A tryptophan sits on a strand of Nob1, an endoribonuclease from Methanocaldococcus jannaschii, offering its broad ring to anything that docks there. Nearby lie a phenylalanine, a methionine and several basic side chains, while another part of the site is made of loops and helices rich in isoleucine. Our starting point is a helical minibinder of 90 residues, modelled across both regions.

The target sequence: MLSLPPPEFYKLWIINKSPYQLFNIYRSGIMKVKVLDASAIIHGYNPIIEEGEHYTTPEVLEEIESKKIIVEQALDFGKLKIMSPNREYIKKVEEVVKKTGDNLSQQDIGVLALALNLNAILYTDDYGIQNVAKKLNIEVRGIAFEPTNKDFIWRKICEGCKKLYPVDYEEDICEICGSPLKRKMVKSRLKKKRKKK

The starting binder: NYEKEMKKIEKAEEKALKLAEKAIKIVEKNKKDDSEENIEKVAEEIAKEAKKELSPEEQKMFLRMLNQLEDMSEFEQRVLLNIIKIILGQ

Here is the predicted structure of the unmutated complex.
């Protein structure tokens, strides 16, 4: 039987990491797939940029209009896949929602069920979905990975009076002074975390 | 030490933010020509500046900030996709 290169050659290639450390990285959830709801994609989670394998449901895709081209490209790259959850997981989520009285759509239930079905990390900014996910022991994350990502959001700003509008405000002129609106990334209130303990 | 590391991250984010705002202004100025040639030209201009001005980590912040724009037109999405392709190494 020929011997493969000694294991120490591979250890030299992996500087400062033991096989035990590599196994711990795999066990800590590097192998977990990710499930995205519509809010995650709309708020800026892009599977093409982010590591790992991503899944969503057909119903989530129907909700997404402003990101369709990006989503289609993520599907073409194999970074995003479409999957429906097994019925047993849908029923499990429905039972929890019924007991807690949460008001979730069928699309929300589907995303939760898929995350449960795949033992995935669920990405969502919807507080209702996050709440139910925690009750189901589903690992859940918001879209901001770094502490300061939620400090910056796009708005429309009046060049004249500086009034802020939602970025999806349909007009390009200010309702107060008639000046043009421009898109600007501004700080959110979540940056003011000085008041916590 | 964590406070110093957080300040470094905040400076990097502010640098990426300025470039993201500039990028959106460039896209706005060029949106009337929705040809593939113009989309590629606009994306290359933005990506080239991002590679010149930003570290690789700041480039990732920049891309994430652009993706946070929620109401993207098809033109904006195509430009963004081209920027991503150039920056992530195609």
């Amino acid at each position: 039987m020929l011997s493969l290169p000694p294991p120490e050659f591979y250890k030299l290639w992996i500087i400062n990491k033991s096989p035990y450390q590599l196994f711990n990285i795999y066990r800590s959830g590097i192998m977990k797939v990710k499930v995205l709801d519509a809010s995650a994609i709309i708020h800026g989670y892009n599977p093409i940029i982010e590591e790992g394998e991503h899944y969503t449901t057909p119903e989530v895709l129907e909700e997404i209009e402003s990101k369709k081209i990006i989503v289609e490209q993520a599907l073409d790259f194999g970074k995003l896949k479409i999957m429906s959850p097994n019925r047993e997981y849908i029923k499990k989520v429905e039972e929890v929602v019924k007991k807690t009285g949460d008001n979730l759509s069928q699309q929300d239930i589907g995303v939760l069920a898929l995350a449960l079905n795949l033992n995935a990390i669920l990405y969502t900014d919807d507080y209702g979905i996050q709440n139910v996910a925690k009750k189901l022991n589903i690992e859940v994350r918001g879209i901001a990975f770094e502490p300061t990502n939620k400090d910056f959001i796009w708005r429309k700003i009046c060049e004249g009076c500086k009034k802020l509008y939602p970025v999806d405000y349909e007009e390009d002129i200010c309702e107060i002074c008639g000046s043009p609106l421009k898109r600007k990334m501004v700080k959110s209130r979540l940056k003011k975390k000085r008041k916590k303990k | 030490n964590y406070e110093k590391e957080m300040k470094k991250i905040e400076k990097a984010e502010e640098k990426a933010l300025k470039l993201a705002e500039k990028a959106i202004k460039i896209v706005e100025k060029n949106k009337k020509d929705d040809s593939e040639e113009n989309i590629e030209k606009v994306a290359e201009e933005i990506a080239k500046e991002a590679k010149k001005e930003l570290s690789p980590e700041e480039q990732k912040m920049f891309l994430r900030m652009l993706n946070q724009l929620e109401d993207m037109s098809e033109f904006e999405q195509r430009v963004l996709l081209n920027i991503i392709k150039i920056i992530l190494g195609q």

In the starting model, binder helix 1 lies along the target's Phe152, Trp154 and Met185. Helix 3 and the loop after it span the middle of the site, and helix 4 meets the target's Ile49, Ile69 and Ile70.

Nothing here was measured: structures and outcomes alike are computed predictions. Each variant adds mutations to the current lead, the best binder so far, and is compared with it.

## Glutamine at 13

Glutamine in place of Glu13 is predicted to strengthen binding. The glutamate hydrogen-bonds to target Thr148 and rests against Phe152, whereas the glutamine only grazes that stretch, so its own contacts do not explain the gain. The benefit may be indirect, since binder Gln68 picks up a hydrogen bond to the backbone of target Phe152. This variant becomes the current lead.

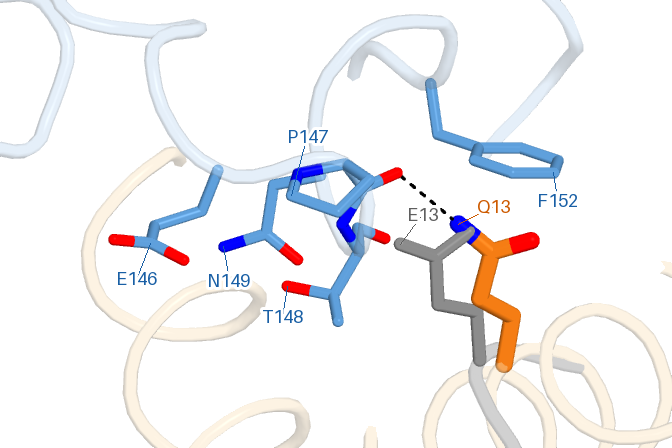
Glutamine (orange) in place of Glu13 (gray), with target residues including Thr148, Asn149 and Phe152 in blue. Throughout, dashed lines are the polar contacts of just the one model drawn; the text counts only contacts that most of the models share.

## Aspartate at 21

With aspartate in place of Glu21, predicted binding is essentially unchanged. The shorter acid keeps the salt bridge to target Lys184 but no longer reaches Trp154 or the Met185 backbone. A new salt bridge from binder Glu14 to target Lys187 may compensate. The current lead stays.

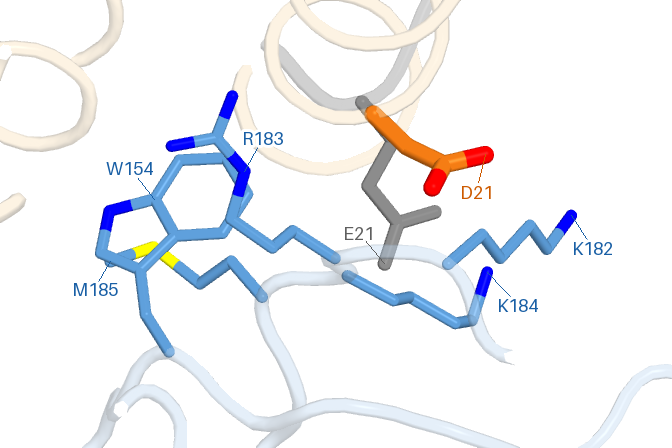
Aspartate in place of Glu21, near target Trp154, Lys184 and Met185.

## Positions 69 and 78

Glutamine in place of Leu69, together with tyrosine in place of Arg78, is predicted to be neutral. Gln69 stays against target Trp154 but lets go of Arg183, and Tyr78 leans on target Ile69 as the arginine did. The binder shifts, trading contacts at its Ala20 and Glu21 for salt bridges from its Glu10. The pair is not adopted.

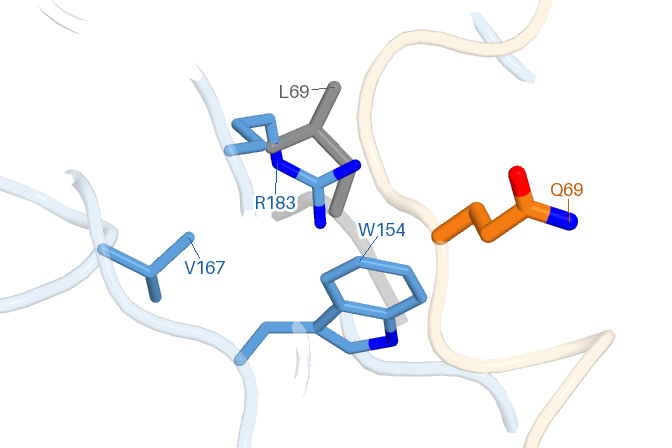
Glutamine in place of Leu69, with target Trp154, Val167 and Arg183.

## Positions 17, 21 and 78

This variant has tyrosine in place of Leu17, asparagine in place of Glu21 and tyrosine in place of Arg78, and computed binding holds about level. The pose, however, moves. Position 17 leaves target Phe152 and Met185 for a patch around Leu4, Pro6 and Tyr10, and Asn21 merely brushes target Leu4, while Tyr78 remains on target Ile69. Similar outcomes can hide quite different interfaces. The current lead is retained.

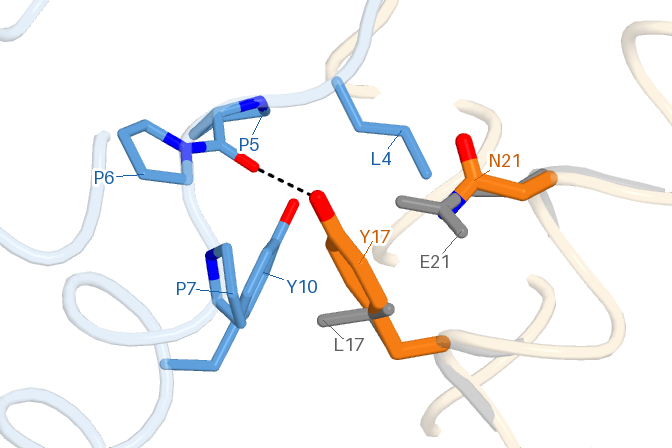
Tyrosine in place of Leu17 and asparagine in place of Glu21, near target Leu4, Pro6 and Tyr10, with the old binder laid onto the new pose.

## Histidine at 68

Histidine in place of Gln68 is predicted to be strongly deleterious. The glutamine's hydrogen bond to the target's Phe152 backbone disappears, and the histidine settles by target Pro5, Phe9, Trp13 and His43. As the binder moves, its Leu17 and Ala20 lose their hold on the target's strands. A rigid ring may be unable to reproduce the amide's geometry, and Gln68 stays.

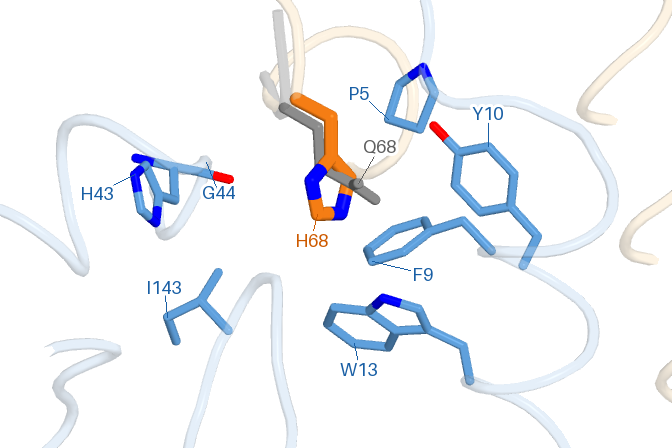
Histidine in place of Gln68, near target Phe9, Trp13 and His43, with the old binder overlaid on the new pose.

## Positions 61, 67 and 84

With serine in place of Met61, serine in place of Asn67 and asparagine in place of Ile84, computed binding goes down sharply. Ser61 loses touch with target Thr148, and Asn84 exchanges nonpolar contact with target Ile49 for a hydrogen bond to Gln73. Ser67 preserves the hydrogen bonds at its position. Lost hydrophobic packing is a plausible cause, though this variant cannot apportion blame. It is set aside.

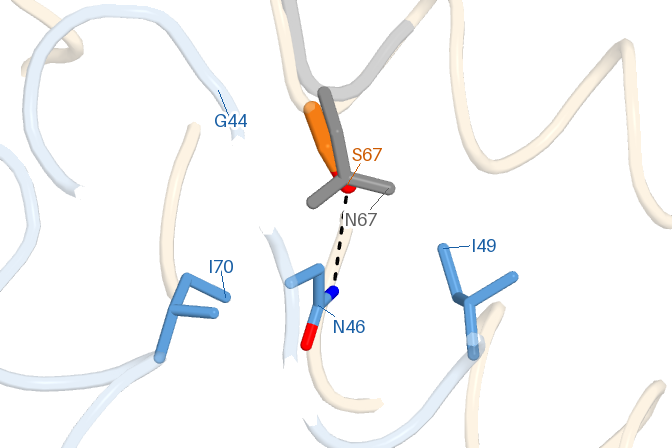
Serine in place of Asn67, with target Gly44, Asn46 and Ile49.

## Positions 28, 67 and 76

Aspartate in place of Glu28, glutamine in place of Asn67 and glutamine in place of Glu76 are together expected to hurt badly. In the current lead, both glutamates pair with target Arg183, and Asn67 hydrogen-bonds to target Asn46. Shortening one acid, neutralizing the other and lengthening the amide could disturb all of this, but the modelled placement is too uncertain to show what happens. None is kept.

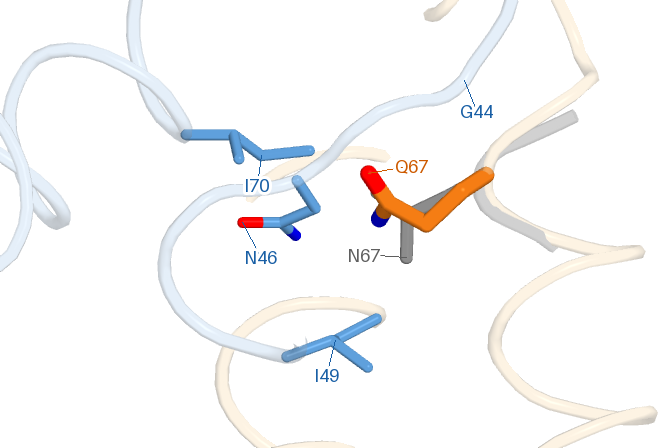
Glutamine in place of Asn67, with target Gly44, Asn46 and Ile70.

## Positions 70 and 72

Methionine in place of Glu70 and glycine in place of Met72 leave predicted binding greatly reduced. The original loop residues lie against target Ile42, His43 and Lys67, with a backbone hydrogen bond to Ser66. Their replacements hardly reach the target, and the binder shifts. Glycine may loosen the loop as well as removing a side chain, though its effect is not isolated. The variant is dropped.

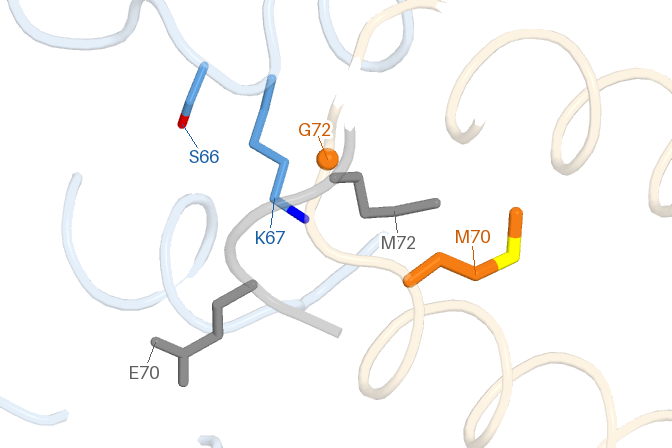
Methionine in place of Glu70 and glycine in place of Met72, by target Ser66 and Lys67, with the old binder laid onto the new pose.

## Serine at 67

On its own, serine in place of Asn67 is predicted to be beneficial. It keeps the hydrogen bond to target Asn46 and the backbone bond to Lys67 while giving up contact with Gly44, and binder Arg64 now meets target Ile49. A smaller polar side chain may let helix 3 sit more comfortably. The earlier loss involving this serine therefore probably depended on its companion mutations. Ser67 joins the current lead.

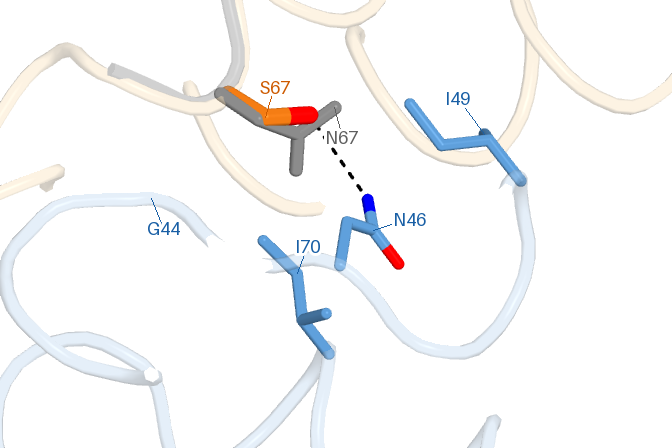
Serine in place of Asn67, beside target Gly44, Asn46, Ile49 and Ile70.

## Positions 13 and 67

Lysine in place of Gln13, with asparagine back in place of Ser67, is predicted to weaken binding slightly. The lysine trades target Thr148 and Phe152 for a hydrogen bond to the Pro147 backbone and a salt bridge with Asp151. Binder Arg64 loses target Ile49 again. Undoing the serine could account for the decline, so the lysine's effect is unclear. The current lead stands.

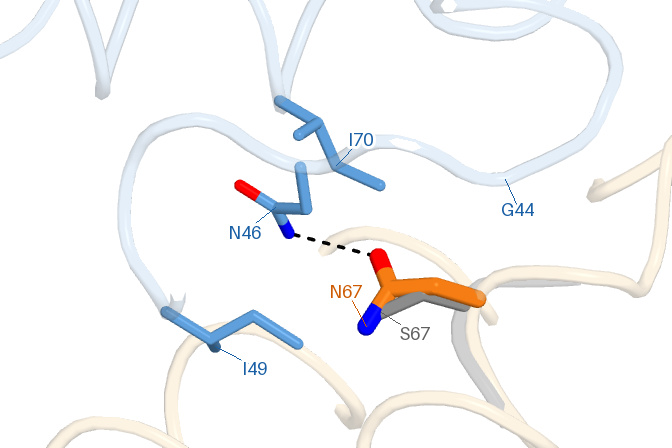
Asparagine in place of Ser67, near target Gly44, Asn46 and Ile49.

## Positions 19 and 24

Methionine in place of both Leu19 and Ile24 makes little difference to computed binding. Position 19 has no lasting target contact either way. Met24 still covers target Trp154 but not Arg183, and losses at binder Glu21 come with gains near the binder's N terminus. Neither mutation is carried forward.

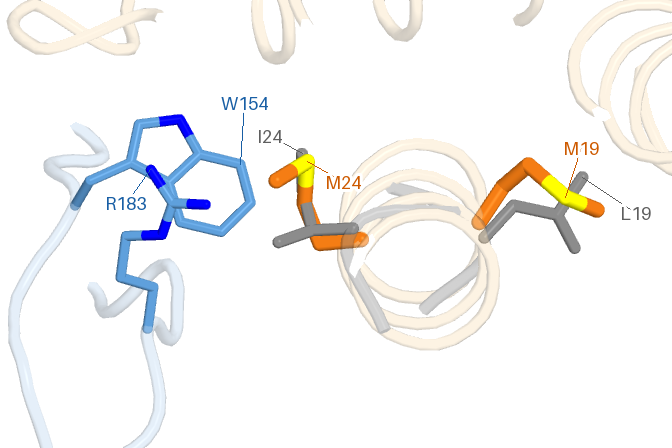
Methionines in place of Ile24 and Leu19, with target Trp154 and Arg183.

## Positions 24, 68 and 88

Valine in place of Ile24, tyrosine in place of Gln68 and lysine in place of Leu88 are predicted to be deleterious as a set. Val24 retains target Trp154 but loses Arg183, and Lys88 still touches target Ile49. Tyr68 abandons the target's Phe152 backbone to bond with Ile143 and Glu146. That echoes the histidine variant and suggests that rings fit poorly here, although the other mutations may contribute. The current lead is unchanged.

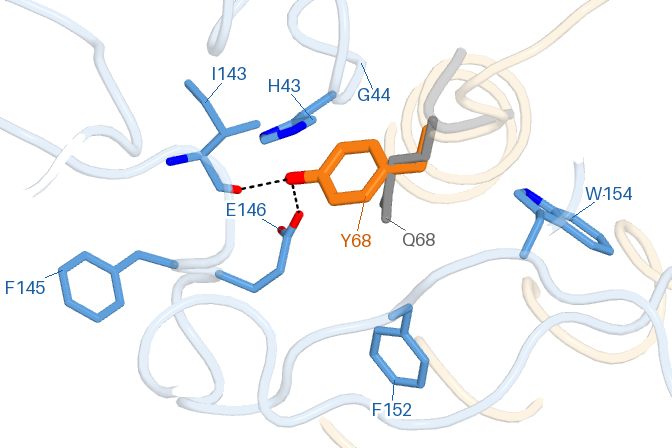
Tyrosine in place of Gln68, among target Gly44, Ile143, Glu146 and Phe152.

## Threonine at 70

Threonine in place of Glu70 is expected neither to help nor to hurt. Contacts with target His43 and Val167 give way to a backbone hydrogen bond to Ser66. The glutamate's charge thus seems dispensable, but there is no gain, and Glu70 remains.

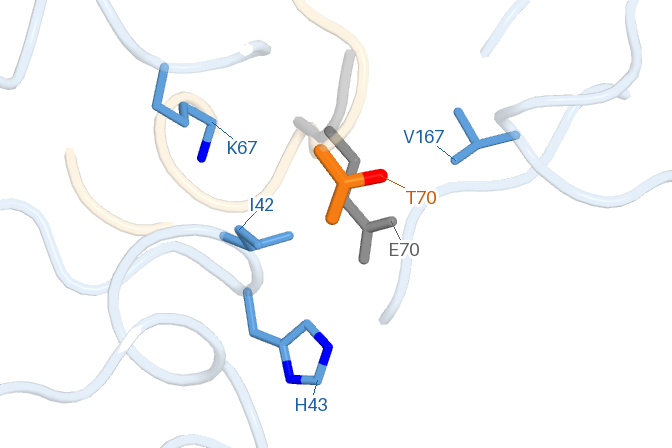
Threonine in place of Glu70, near target His43, Lys67 and Val167.

## Positions 60 and 74

With tyrosine in place of Lys60 and tryptophan in place of Glu74, predicted binding is reduced. Tyr60 keeps the hydrogen bond to the target's Ile49 backbone and adds one to Glu50, but forfeits the salt bridge with Glu51. Trp74 finds no partner beyond target Ile69. The missing charge pair may matter, as may contacts lost at binder Gln13, Arg64 and Gln68. Both mutations are left behind.

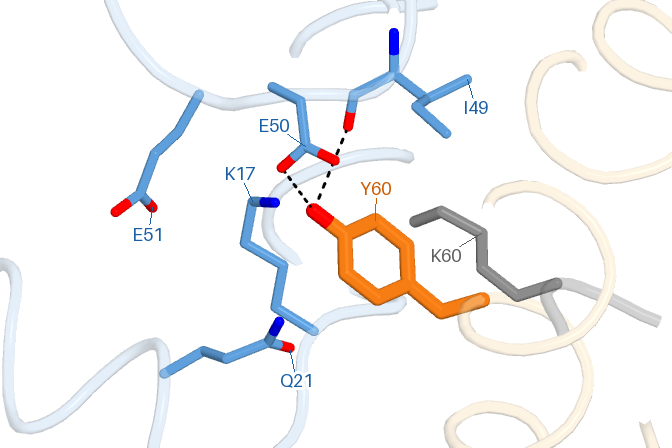
Tyrosine in place of Lys60, with target Gln21, Ile49, Glu50 and Glu51.

## Positions 77, 81 and 84

Serine in place of Gln77, isoleucine in place of Leu81 and tryptophan in place of Ile84 send computed binding far down. Gln77 hydrogen-bonds to the target backbone at Ser66, Lys68, Ile69 and Ile70, a network that serine is probably too short to maintain. In the shifted pose, Ile81 is off target Ile69 and Ile70, and bulky Trp84 has left target Ile49. The individual effects cannot be separated, and the variant is discarded.

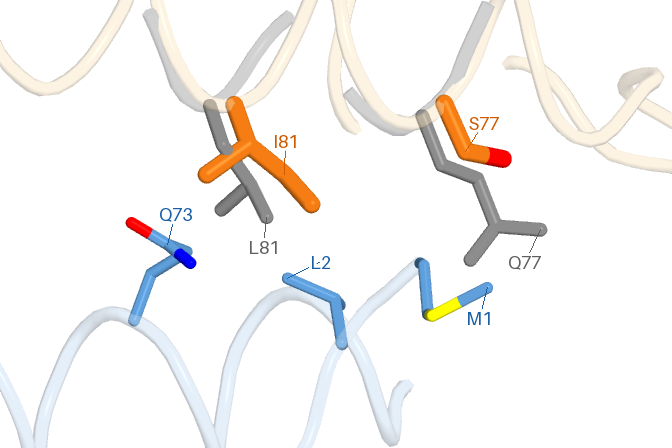
Serine in place of Gln77 and isoleucine in place of Leu81, near target Met1, Leu2 and Gln73, with the old binder overlaid on the new pose.

## Positions 17, 21 and 69

Methionine in place of Leu17, asparagine in place of Glu21 and glutamine in place of Leu69 are expected to help slightly. Flexible Met17 keeps target Phe152 and Met185 and extends to Val186. Asn21 gives up target Trp154 and the Lys184 salt bridge but holds the Met185 backbone. Gln69 stays on target Trp154 and now hydrogen-bonds to Arg183, a sensible role for an amide between a ring and a charge. The credit belongs to the combination, which becomes the current lead.

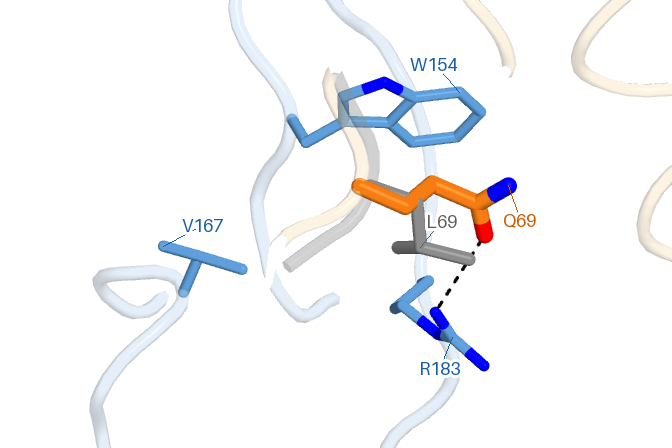
Glutamine in place of Leu69, beside target Trp154, Val167 and Arg183.

## Positions 68 and 81

With arginine in place of Gln68 and isoleucine in place of Leu81, predicted binding is slightly improved. In the current lead, Gln68 bonds to target Asn149 and has lost the Phe152 backbone. The long, flexible arginine hydrogen-bonds to the backbone of both. Ile81 keeps the leucine's target partners, Ile69, Ile70 and Gln73, while binder Lys85 gains target Phe77. Either mutation could supply the benefit, and both are carried forward.

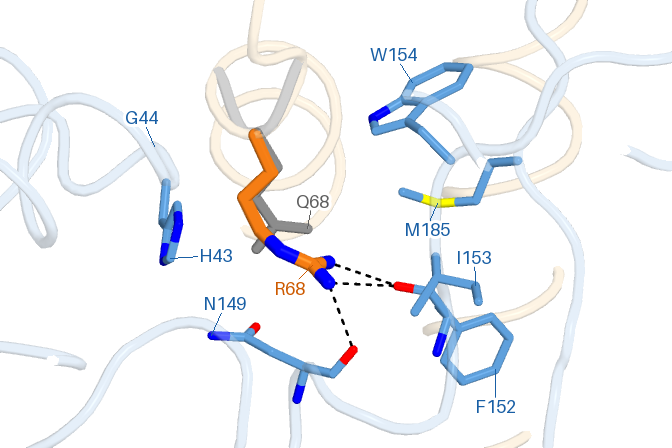
Arginine in place of Gln68, with target Asn149, Phe152 and Trp154.

## Aspartate at 72

Aspartate in place of Met72 is predicted to be neutral. It stays against target Lys67 and adds a salt bridge to it, but neighboring binder residues Glu70 and Asp71 lose their backbone hydrogen bonds to the target. These changes may cancel, and Met72 is retained.

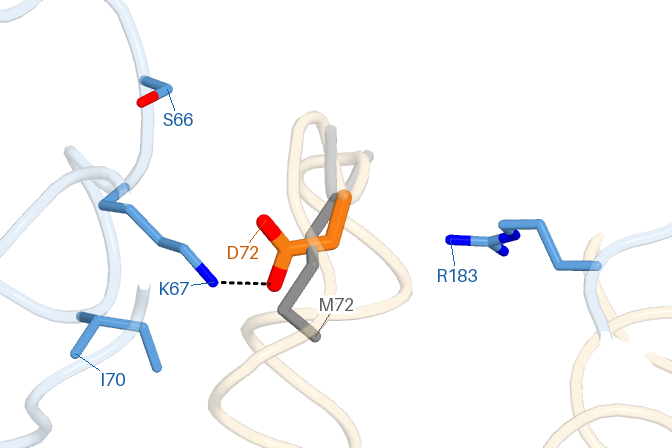
Aspartate in place of Met72, near target Ser66, Lys67 and Arg183.

## What Nob1 asks of a binder

The best design overall carries Gln13, Met17, Asn21, Ser67, Arg68, Gln69 and Ile81, and its predicted binding is greatly improved over the start, with a confidently modelled interface.

Its sequence: NYEKEMKKIEKAQEKAMKLANKAIKIVEKNKKDDSEENIEKVAEEIAKEAKKELSPEEQKMFLRMLSRQEDMSEFEQRVLINIIKIILGQ

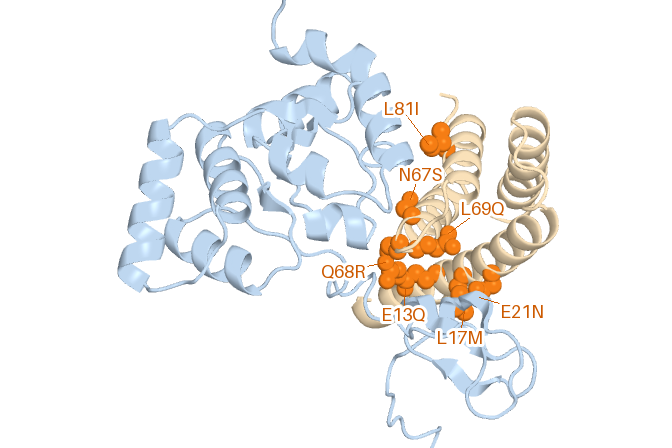
The whole final complex, with the target in pale blue, the binder in pale orange and side chains that differ from the start as orange spheres.

Along the target's strands, the predictions favor nonpolar cover for Phe152, Trp154 and Met185, supplied by binder positions 17, 20, 24 and 65. Neutral amides suit binder positions 13, 21 and 69, although only the first was shown to be favored on its own. Binder glutamates at 10, 14, 28 and 76 complement the surrounding lysines and arginine.

In the middle of the site, the models favor a small hydrogen-bonding residue at binder position 67, facing target Asn46, and a long, flexible donor at 68 that can reach the target backbone around Asn149 and Phe152. On helix 4, they support keeping Gln77 against the backbone of target residues 66 to 70, with aliphatic side chains at 81, 84 and 88 to meet the target's isoleucines.

The clearest thing to avoid is histidine at binder position 68. Evidence from combined mutations also cautions against tyrosine there, glycine at 72, shortening Gln77, polar or oversized residues at 84, and disrupting the salt bridges to target Arg183 and Glu51. Adding a salt bridge is no guarantee of a computed gain: the predictions tend to favor mutations that leave the surrounding packing and backbone hydrogen bonds largely in place.